A binder for this site on RecX, a regulatory protein from Chlorobiaceae, faces a mixed chemical problem. The surface is largely helical, with methionine and leucine side chains lying among lysines and arginines, so a partner must cover nonpolar groups while accommodating the positive charges beside them. All structures and binding effects described here are predicted by computation, and none has been measured.

Target sequence: MTDNNAPGAMTFALKLLGLRSHSKDELKRKLLKKGYSAEGIEPVIEKLSRMGALDDHAFGMEVIRSRSRRKPSGRLKIVAELRKKGVAETIISELLKEYDSVALCHRAAEKKLASLREMSEADRKRKLEVFLSNRGFEWQEIQSALRLLVLPGADDDEPC

Starting minibinder sequence: DLDDEEAIEEVLRYARLIRRIRERYRRRLEAARAGDDDDDDESAREILAAARAEREPVAREIRRTSSGPEAEELAELLDEYFDELERALAQ

The two are predicted to dock like this:
């Protein structure tokens, strides 16, 4: 009996949205995976979009805001995540105009640099570059942070 | 299946409330676990108990304000939201 074992598509969509926001594409994919037909899904997506509960721009803003608070990530990782979630390139481009990746790179570099005081400036610079690259920052952002924070011979108060 | 837009909107409003409650208690739990102050502040166990206690007043308010024919369905969805809140905080 399908009626007893499966909520309607709208009810299941609301369950998912109650846990977190979703892009339209992500929600569609989850509904398809759960077994709802595309014909049954389309009205749900349309109604929730009209009501403002699905909004890819708002979803992208929330992804960016969450990354800024918890684990600052560079532009490359943000773009990859938004693409994976099916956000249109035009929306991604708009969102990144407001994403101050340079400032986040600088802050991530400052925090990491504090834990690297036991080594030479060359080693700190190299390890910092790797760390920031792994966080998805672009080369020019990394170099900007290095120029501001790691100056040759400027900081020699690390007796370790 | 929920079809009334006012009922759907009400579910979404309470879903956002419950997510804010989750985030508030998550922050308190992180602070309690990360803090060096074993002083007289809340313990992780007390924080989890306080989060669980938020459920009944919210559920009661929803039942009081949701008197339409779909009130039972609304209540069940919101119970699912609180079940997930408790699972997320217990990690």
């Amino acid at each position: 009996m399908t009626d007893n074992n499966a909520p309607g598509a709208m009810t299941f969509a609301l369950k998912l949205l109650g846990l977190r926001s979703h892009s339209k594409d992500e929600l569609k994919r989850k509904l398809l995976k759960k077994g709802y037909s595309a014909e049954g899904i389309e009205p749900v997506i349309e109604k929730l979009s009209r009501m403002g509960a699905l909004d890819d721009h708002a979803f992208g803003m929330e992804v960016i805001r969450s990354r800024s608070r918890r684990k600052p990530s560079g532009r490359l990782k943000i773009v990859a995540e938004l693409r994976k979630k099916g956000v249109a390139e035009t929306i991604i481009s708009e969102l990144l105009k407001e994403y101050d990746s340079v400032a986040l790179c600088h802050r991530a570099a400052e925090k990491k640099l504090a834990s690297l005081r036991e080594m030479s400036e060359a080693d700190r610079k190299r390890k910092l570059e790797v760390f920031l690259s792994n966080r998805g920052f672009e080369w020019q952002e990394i170099q900007s942070a290095l120029r501001l924070l790691v100056l040759p011979g400027a900081d020699d108060d690390e007796p370790c | 299946d929920l079809d009334d837009e006012e009922a759907i909107e009400e579910v979404l409003r309470y879903a956002r409330l419950i997510r804010r409650i989750r985030e508030r208690y998550r922050r308190r739990l992180e602070a309690a676990r990360a803090g060096d102050d074993d002083d007289d502040d809340e313990s992780a166990r007390e924080i989890l108990a306080a989060a669980r206690a938020e459920r009944e007043p919210v559920a009661r308010e929803i039942r009081r304000t949701s008197s339409g024919p779909e009130a039972e369905e609304l209540a069940e969805l919101l119970d699912e939201y609180f079940d997930e809140l408790e699972r997320a905080l217990a990690q």

The 91-residue binder meets the target through its N-terminal loop and helices 1 and 3, and it serves as the first lead. Each step makes several substitutions in the current lead and is compared with it.

## Step 1

In p.Asp1Pro/p.Leu12Met/p.Glu23Ile, the outgoing Asp1 hydrogen-bonds to target Thr11 and the backbone of Met10 and Thr11. Binder Leu12 rests against target Leu14 and Ala53, while Glu23 only grazes target Arg70. Predicted affinity decreases, and the lead is unchanged. The variant cannot be placed reliably. Proline lacks the carboxylate that accepts hydrogen bonds, which may contribute.

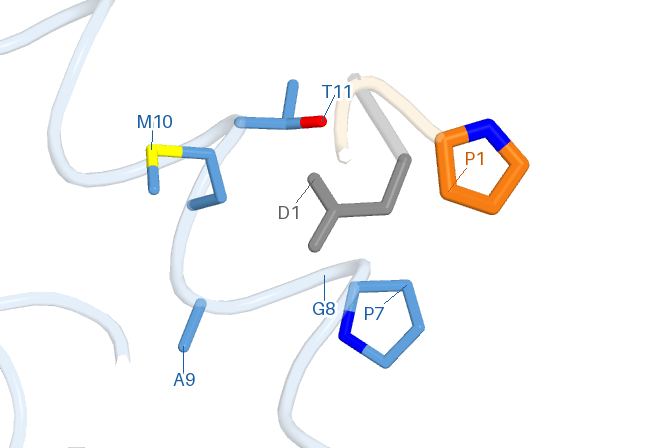
The p.Asp1Pro substitution near target Gly8, Met10 and Thr11, with the old side chain gray, the new one orange and target residues blue. Only one of the repeated predictions is pictured each time, with dashes for its possible hydrogen bonds; the description keeps to bonds found in a majority of the models.

## Step 2

Two polar side chains change in p.Glu5Gln/p.Arg19Leu. Binder Glu5 forms a salt bridge with target Arg50 and touches Lys47 and Met51; binder Arg19 hydrogen-bonds to the backbone of target Leu17 and lies along Arg20. The variant scores far below the current lead and is dropped. Its binding mode is uncertain, but glutamine cannot form the salt bridge and leucine has no side-chain donor, so either loss could matter.

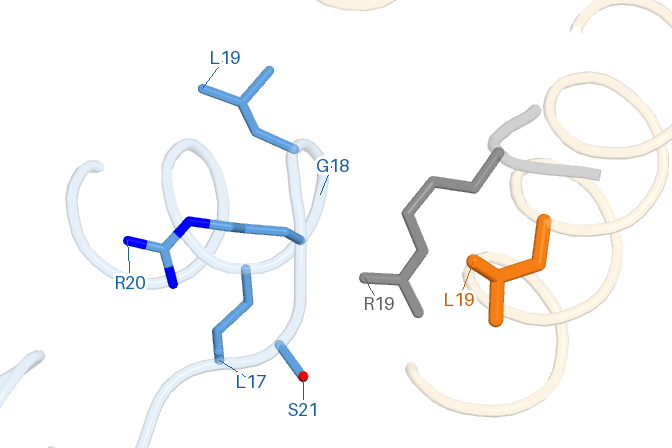
The p.Arg19Leu substitution, laid onto the earlier pose, beside target Leu17, Gly18 and Arg20.

## Step 3

The substitutions p.Asp1Gly/p.Glu5Pro/p.Glu80Ala replace three acids, whose respective target partners include Thr11, Arg50 and Lys15. Predicted affinity is much lower, so the starting design stays. No dependable complex emerges. Removing three carboxylates opposite a basic surface probably weakens attraction, and proline may also disturb helix 1.

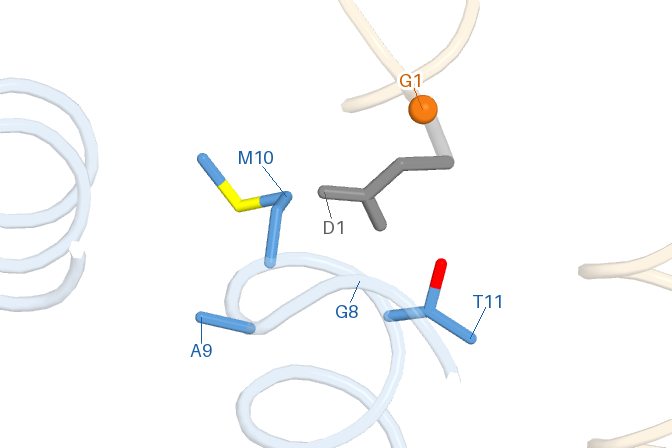
The p.Asp1Gly substitution near target Gly8, Met10 and Thr11.

## Step 4

With p.Asp1Glu/p.Arg27Ser/p.Leu77Phe, the hydrogen-bonding Asp1 changes again, along with binder Arg27, which sits near the like-charged target Arg69, and Leu77, which covers target Thr11, Leu14 and Lys15. This is a poorer predicted binder and is set aside. Its placement is unresolved. Any relief of repulsion may be outweighed by the longer acid or the bulkier ring.

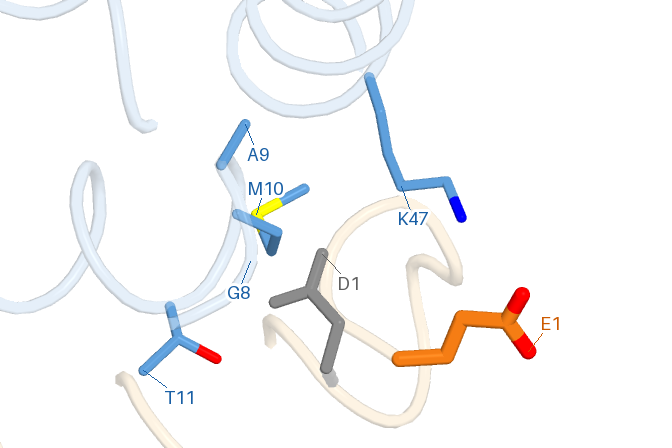
The p.Asp1Glu substitution, laid onto the earlier pose, near target Met10, Thr11 and Lys47.

## Step 5

In p.Glu5Gln/p.Ile8Phe/p.Arg19Lys, the polar contacts of binder Glu5 and Arg19 are revisited together with Ile8, which nestles among target Met10, Leu14 and Met51. Predicted affinity decreases sharply, and the lead stands. Without a trustworthy model of the complex, crowding by phenylalanine and loss of the Glu5 charge remain only plausible explanations.

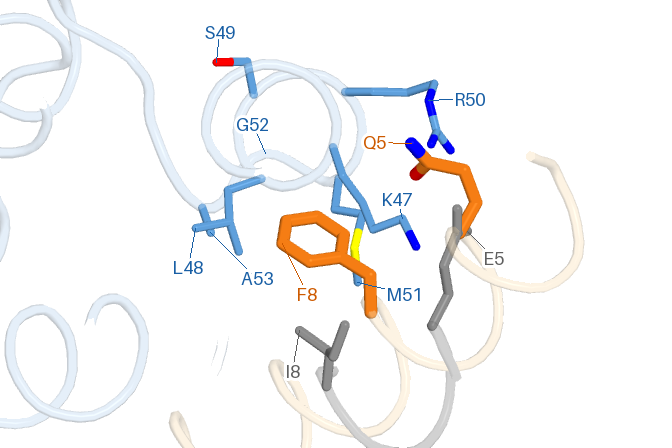
The p.Ile8Phe and p.Glu5Gln substitutions, laid onto the earlier pose, near target Lys47, Arg50 and Met51.

## Step 6

The pair p.Leu12Met/p.Arg22Met replaces binder Leu12, seated on target Leu14 and Ala53, and Arg22, which brushes target Leu19. It is predicted to destabilize the complex severely and is not kept. No clear binding mode is found. Flexible methionine may fit less well than branched leucine, although an effect at position 22 cannot be excluded.

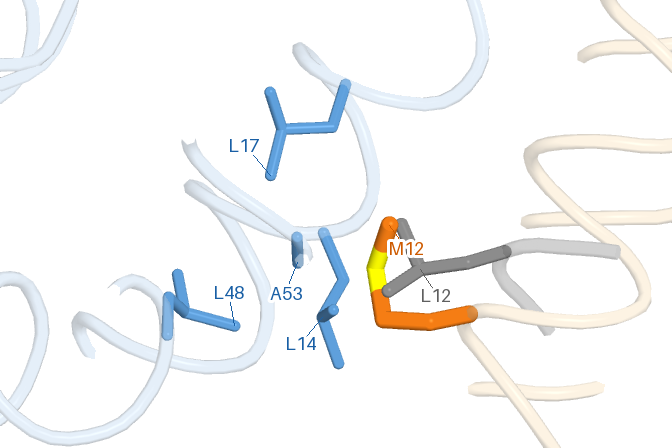
The p.Leu12Met substitution near target Leu14, Leu48 and Ala53.

## Step 7

In p.Arg27Glu/p.Glu73Ile, binder Arg27 faces target Arg69, and Glu73 makes only glancing contact with target Thr11. Predicted affinity increases, and the variant becomes the current lead. Glu27 scarcely reaches target Arg69 but removes the like-charge pairing, while Ile73 settles against target Thr11 and Lys15. Both changes may help.

Contacts also shift along helix 3. Binder Leu77 gains target Gly18 and Leu19, and Glu80 gains Leu19 while losing its salt bridge to Lys15. Binder Tyr81 loses its contacts with target Leu14 and Gly18.

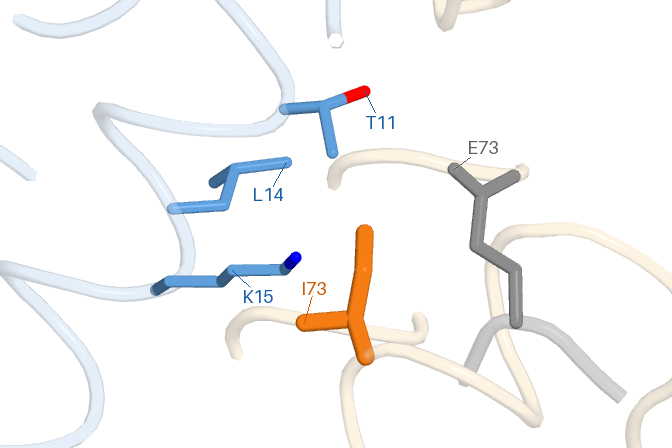
The p.Glu73Ile substitution beside target Thr11, Leu14 and Lys15, with the old binder laid onto the new pose.

## Step 8

The substitutions p.Ile8Val/p.Val11Glu alter two helix 1 residues that touch target Leu14; Ile8 also meets target Met10 and Met51. The variant is a much poorer predicted binder, and the step 7 lead remains. The binder adopts a different pose, with Val8 making no lasting contact and Glu11 pairing with target Lys15. The new salt bridge apparently cannot compensate for disrupting the nonpolar face.

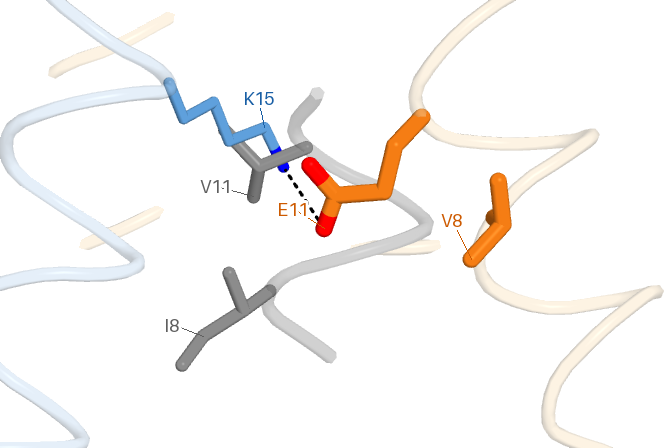
The p.Ile8Val and p.Val11Glu substitutions with target Lys15, the old binder laid onto the new pose.

## Step 9

In p.Ile8Leu/p.Arg16Glu/p.Leu89Ala, only Ile8 has steady target partners, namely Met10, Leu14 and Met51. Predicted affinity is far lower, and the variant is discarded. Leu8 keeps those partners and adds target Lys47, and binder Leu2 gains target Met10. However, binder Arg19 loses its hydrogen bond to target Leu17, and Ile73 leaves target Lys15. These shifts do not readily explain so large a drop.

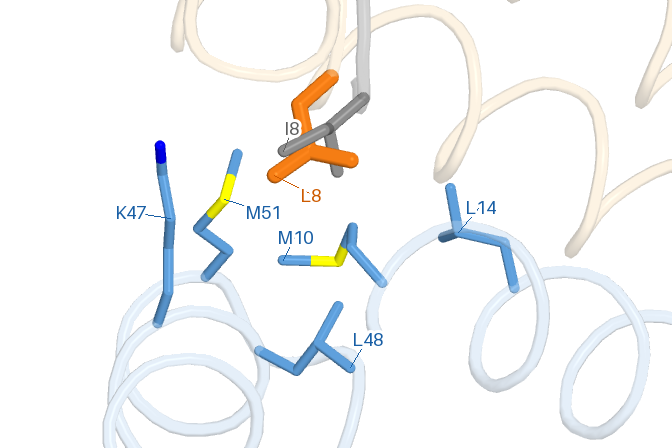
The p.Ile8Leu substitution among target Met10, Leu14, Lys47 and Met51.

## Step 10

For p.Leu2Phe/p.Arg22Lys, the outgoing Leu2 skims target Met10, Thr11 and Leu14, while Arg22 hydrogen-bonds to the backbone of target Leu19. Predicted affinity is essentially unchanged, so the lead is retained. Phe2 contacts the same residues more fully, and Lys22 preserves the hydrogen bond. Extra packing from this loop seems to add little.

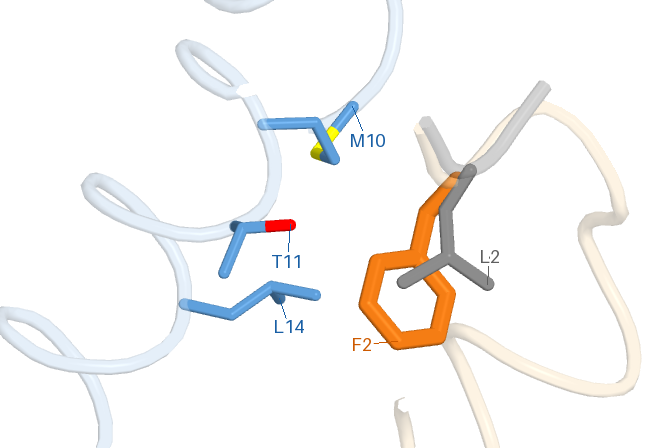
The p.Leu2Phe substitution beside target Met10, Thr11 and Leu14.

## Step 11

The set p.Ala15Ile/p.Pro69Glu/p.Tyr81His changes binder Ala15, which just reaches target Gly18, and two residues now without steady target contact. It is predicted to stabilize the complex and is carried forward. Ile15 packs against target Gly18, Glu69 hydrogen-bonds to target Thr11, and His81 touches target Leu19 while bonding to the Gly18 backbone. Binder Arg22 loses its hydrogen bond.

Glycine leaves room for a larger neighbor and exposes the backbone, which probably suits isoleucine and histidine. The individual contributions cannot be separated.

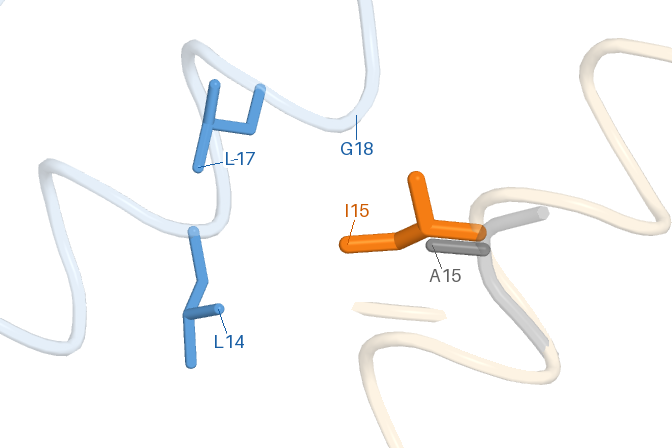
The p.Ala15Ile substitution near target Leu14, Leu17 and Gly18.

## Step 12

In p.Glu5Arg/p.Leu77Phe, binder Glu5 is the partner of target Arg50, Lys47 and Met51, and Leu77 lies over target Gly18 and Leu19. The variant scores below the current lead and is not adopted. Arg5 retains only target Met51, Phe77 finds no steady partner, and binder Glu69 and His81 lose packing. Charge reversal beside two basic residues and an ill-fitting ring are both credible causes.

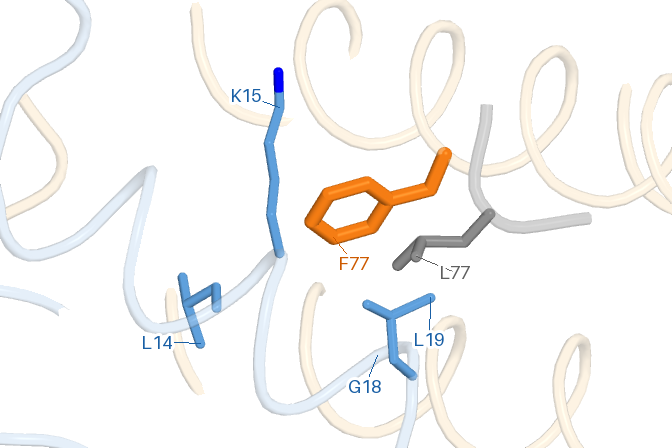
The p.Leu77Phe substitution near target Leu14, Lys15, Gly18 and Leu19.

## Step 13

Three contact residues change in p.Arg19Lys/p.Glu69Val/p.Leu77Glu. Binder Arg19 bonds to the backbone of target Leu17, touches Gly18 and Arg20, and now pairs with Glu62. Binder Glu69 bonds to target Thr11, and Leu77 covers target Gly18 and Leu19. Predicted affinity decreases greatly, leaving the step 11 lead in place.

The pose changes: Lys19 disengages, Val69 meets target Lys34, and Glu77 touches target Leu19 while pairing with Arg20 and Lys30. Lost hydrogen bonds and a charge on the nonpolar face may together disfavor the original arrangement.

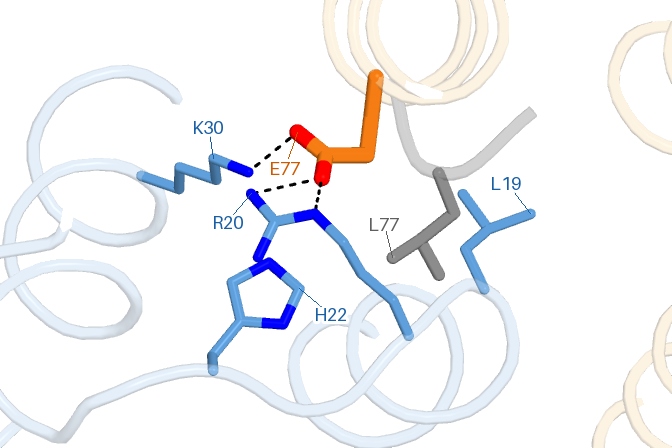
The p.Leu77Glu substitution near target Leu19, Arg20 and Lys30, with the old binder laid onto the new pose.

## Step 14

Neither residue replaced in p.Glu10Arg/p.Ala88Leu touches the target consistently. Predicted affinity is higher, and this variant takes over as the current lead. The new side chains also stay clear of the target. Elsewhere, binder Leu12 gains target Leu48 and Met51, Asp3 loses a backbone hydrogen bond to target Lys47, and Glu5 leaves target Met51. The effect is presumably indirect, and the contacts do not establish its cause.

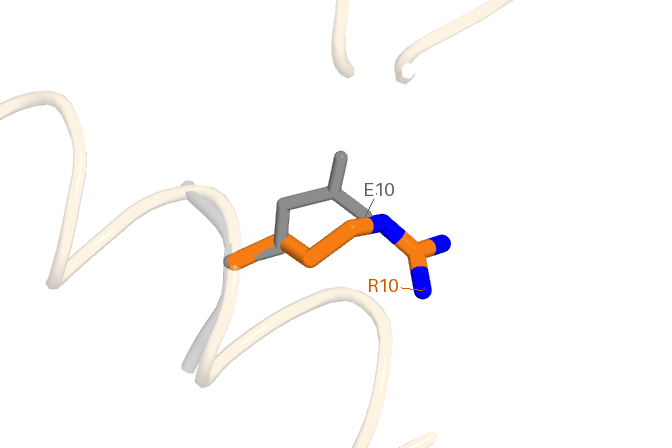
The p.Glu10Arg substitution, with no target residue close enough to be drawn.

## Step 15

The pair p.Glu69Asp/p.Leu77Gly shortens binder Glu69, hydrogen-bonded to target Thr11, and Leu77, resting on target Gly18 and Leu19. The variant scores about level with the current lead, which is kept. Asp69 touches target Thr11 without the bond, and Gly77 makes only faint contact. Binder Arg19 trades its salt bridge for a bond to the backbone of target Arg20, and Glu30 pairs with target Arg69. Such rearrangements may offset the losses, and position 77 seems to tolerate shrinking better than added bulk or charge.

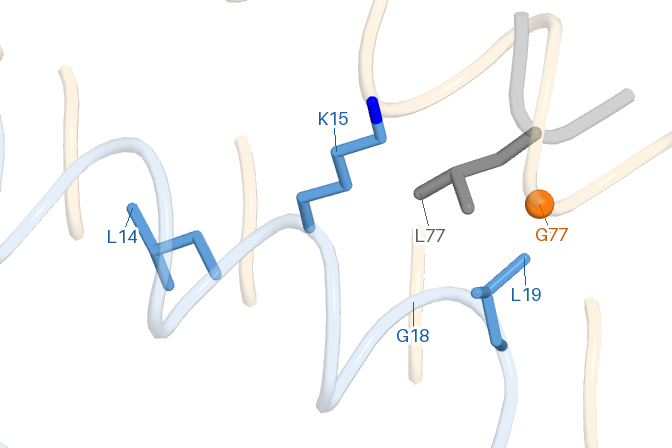
The p.Leu77Gly substitution near target Leu14, Lys15, Gly18 and Leu19.

## Step 16

In p.Arg19Gln/p.Ser66Val, binder Arg19 bonds to the backbone of target Leu17, touches Gly18, Arg20 and Ser21, and pairs with Glu62; binder Ser66 has no steady partner. Predicted affinity holds steady, and the lead does not change. Gln19 bonds to the backbone of target Leu17 and Gly18, while Val66 remains uninvolved. Backbone hydrogen bonding may therefore matter more here than positive charge.

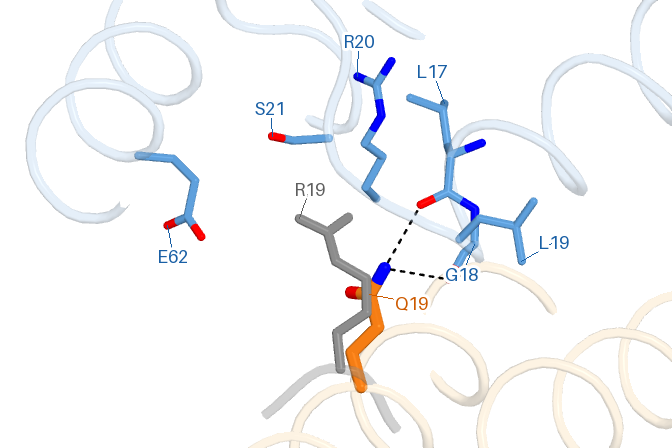
The p.Arg19Gln substitution near target Leu17, Gly18, Arg20 and Glu62.

## Step 17

The substitutions p.Leu2Tyr/p.Leu12Tyr replace the lightly engaged binder Leu2 and also Leu12, which sits among target Leu14, Leu48, Met51 and Ala53. The result is a poorer predicted binder and is not retained. Tyr2 makes no lasting contact, and Tyr12 keeps only target Met51 and Ala53. Binder Asp1 loses its bond to target Thr11, and Glu5 leaves target Lys47. Tyrosine may be too large for the space that Leu12 fills.

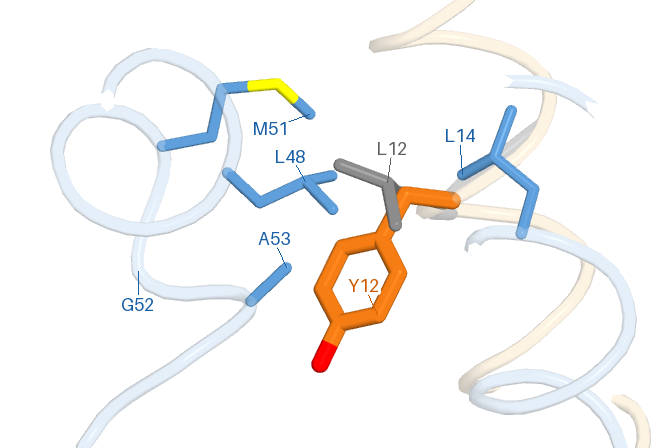
The p.Leu12Tyr substitution near target Leu14, Leu48, Met51 and Ala53.

## The resulting design

The best design is that of step 14, which combines the substitutions from steps 7, 11 and 14. It scores far above the starting design, and its interface is modelled with confidence.

Final sequence: DLDDEEAIERVLRYIRLIRRIRERYRERLEAARAGDDDDDDESAREILAAARAEREPVAREIRRTSSGEEAEILAELLDEHFDELERLLAQ

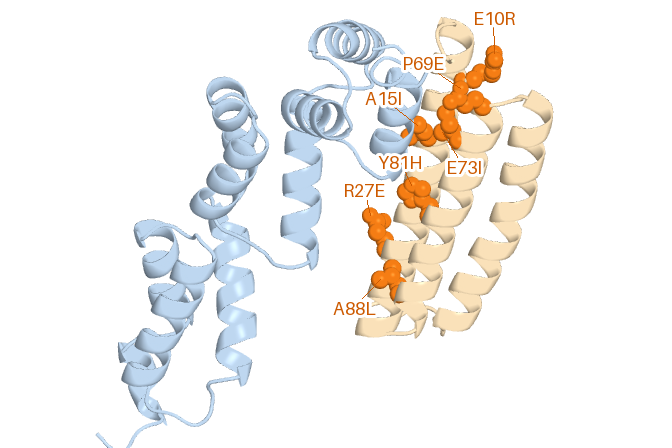
The final complex, with the target pale blue, the binder pale orange and side chains that differ from the start as orange spheres.

## What the target favors

Although no substitution is tested alone, the predictions favor an aliphatic center. Binder Ile8, Val11 and Leu12 cover the patch formed by target Met10, Leu14, Leu48, Met51 and Ala53. Binder Ile15 extends this face to target Gly18, and Ile73 covers target Thr11 and Lys15.

Around that center, the predictions favor acids opposite basic residues: binder Glu5 pairs with target Arg50, Glu27 with target Arg69, and Glu76 with target Lys15. Binder Asp1 and Glu69 hydrogen-bond to target Thr11, although the Glu69 bond appears dispensable. The exposed backbone of target Leu17 and Gly18 suits donors, with arginine or glutamine at binder position 19 and histidine at 81.

Every variant that replaces binder Asp1, Glu5, Ile8 or Leu12 has lower predicted affinity, even when the change is conservative. The predictions also argue against a positive charge facing target Arg50 or Arg69, aromatic bulk at binder positions 8, 12 and 77, and acids at 11 or 77, whose new salt bridges come with a different pose and much weaker predicted binding.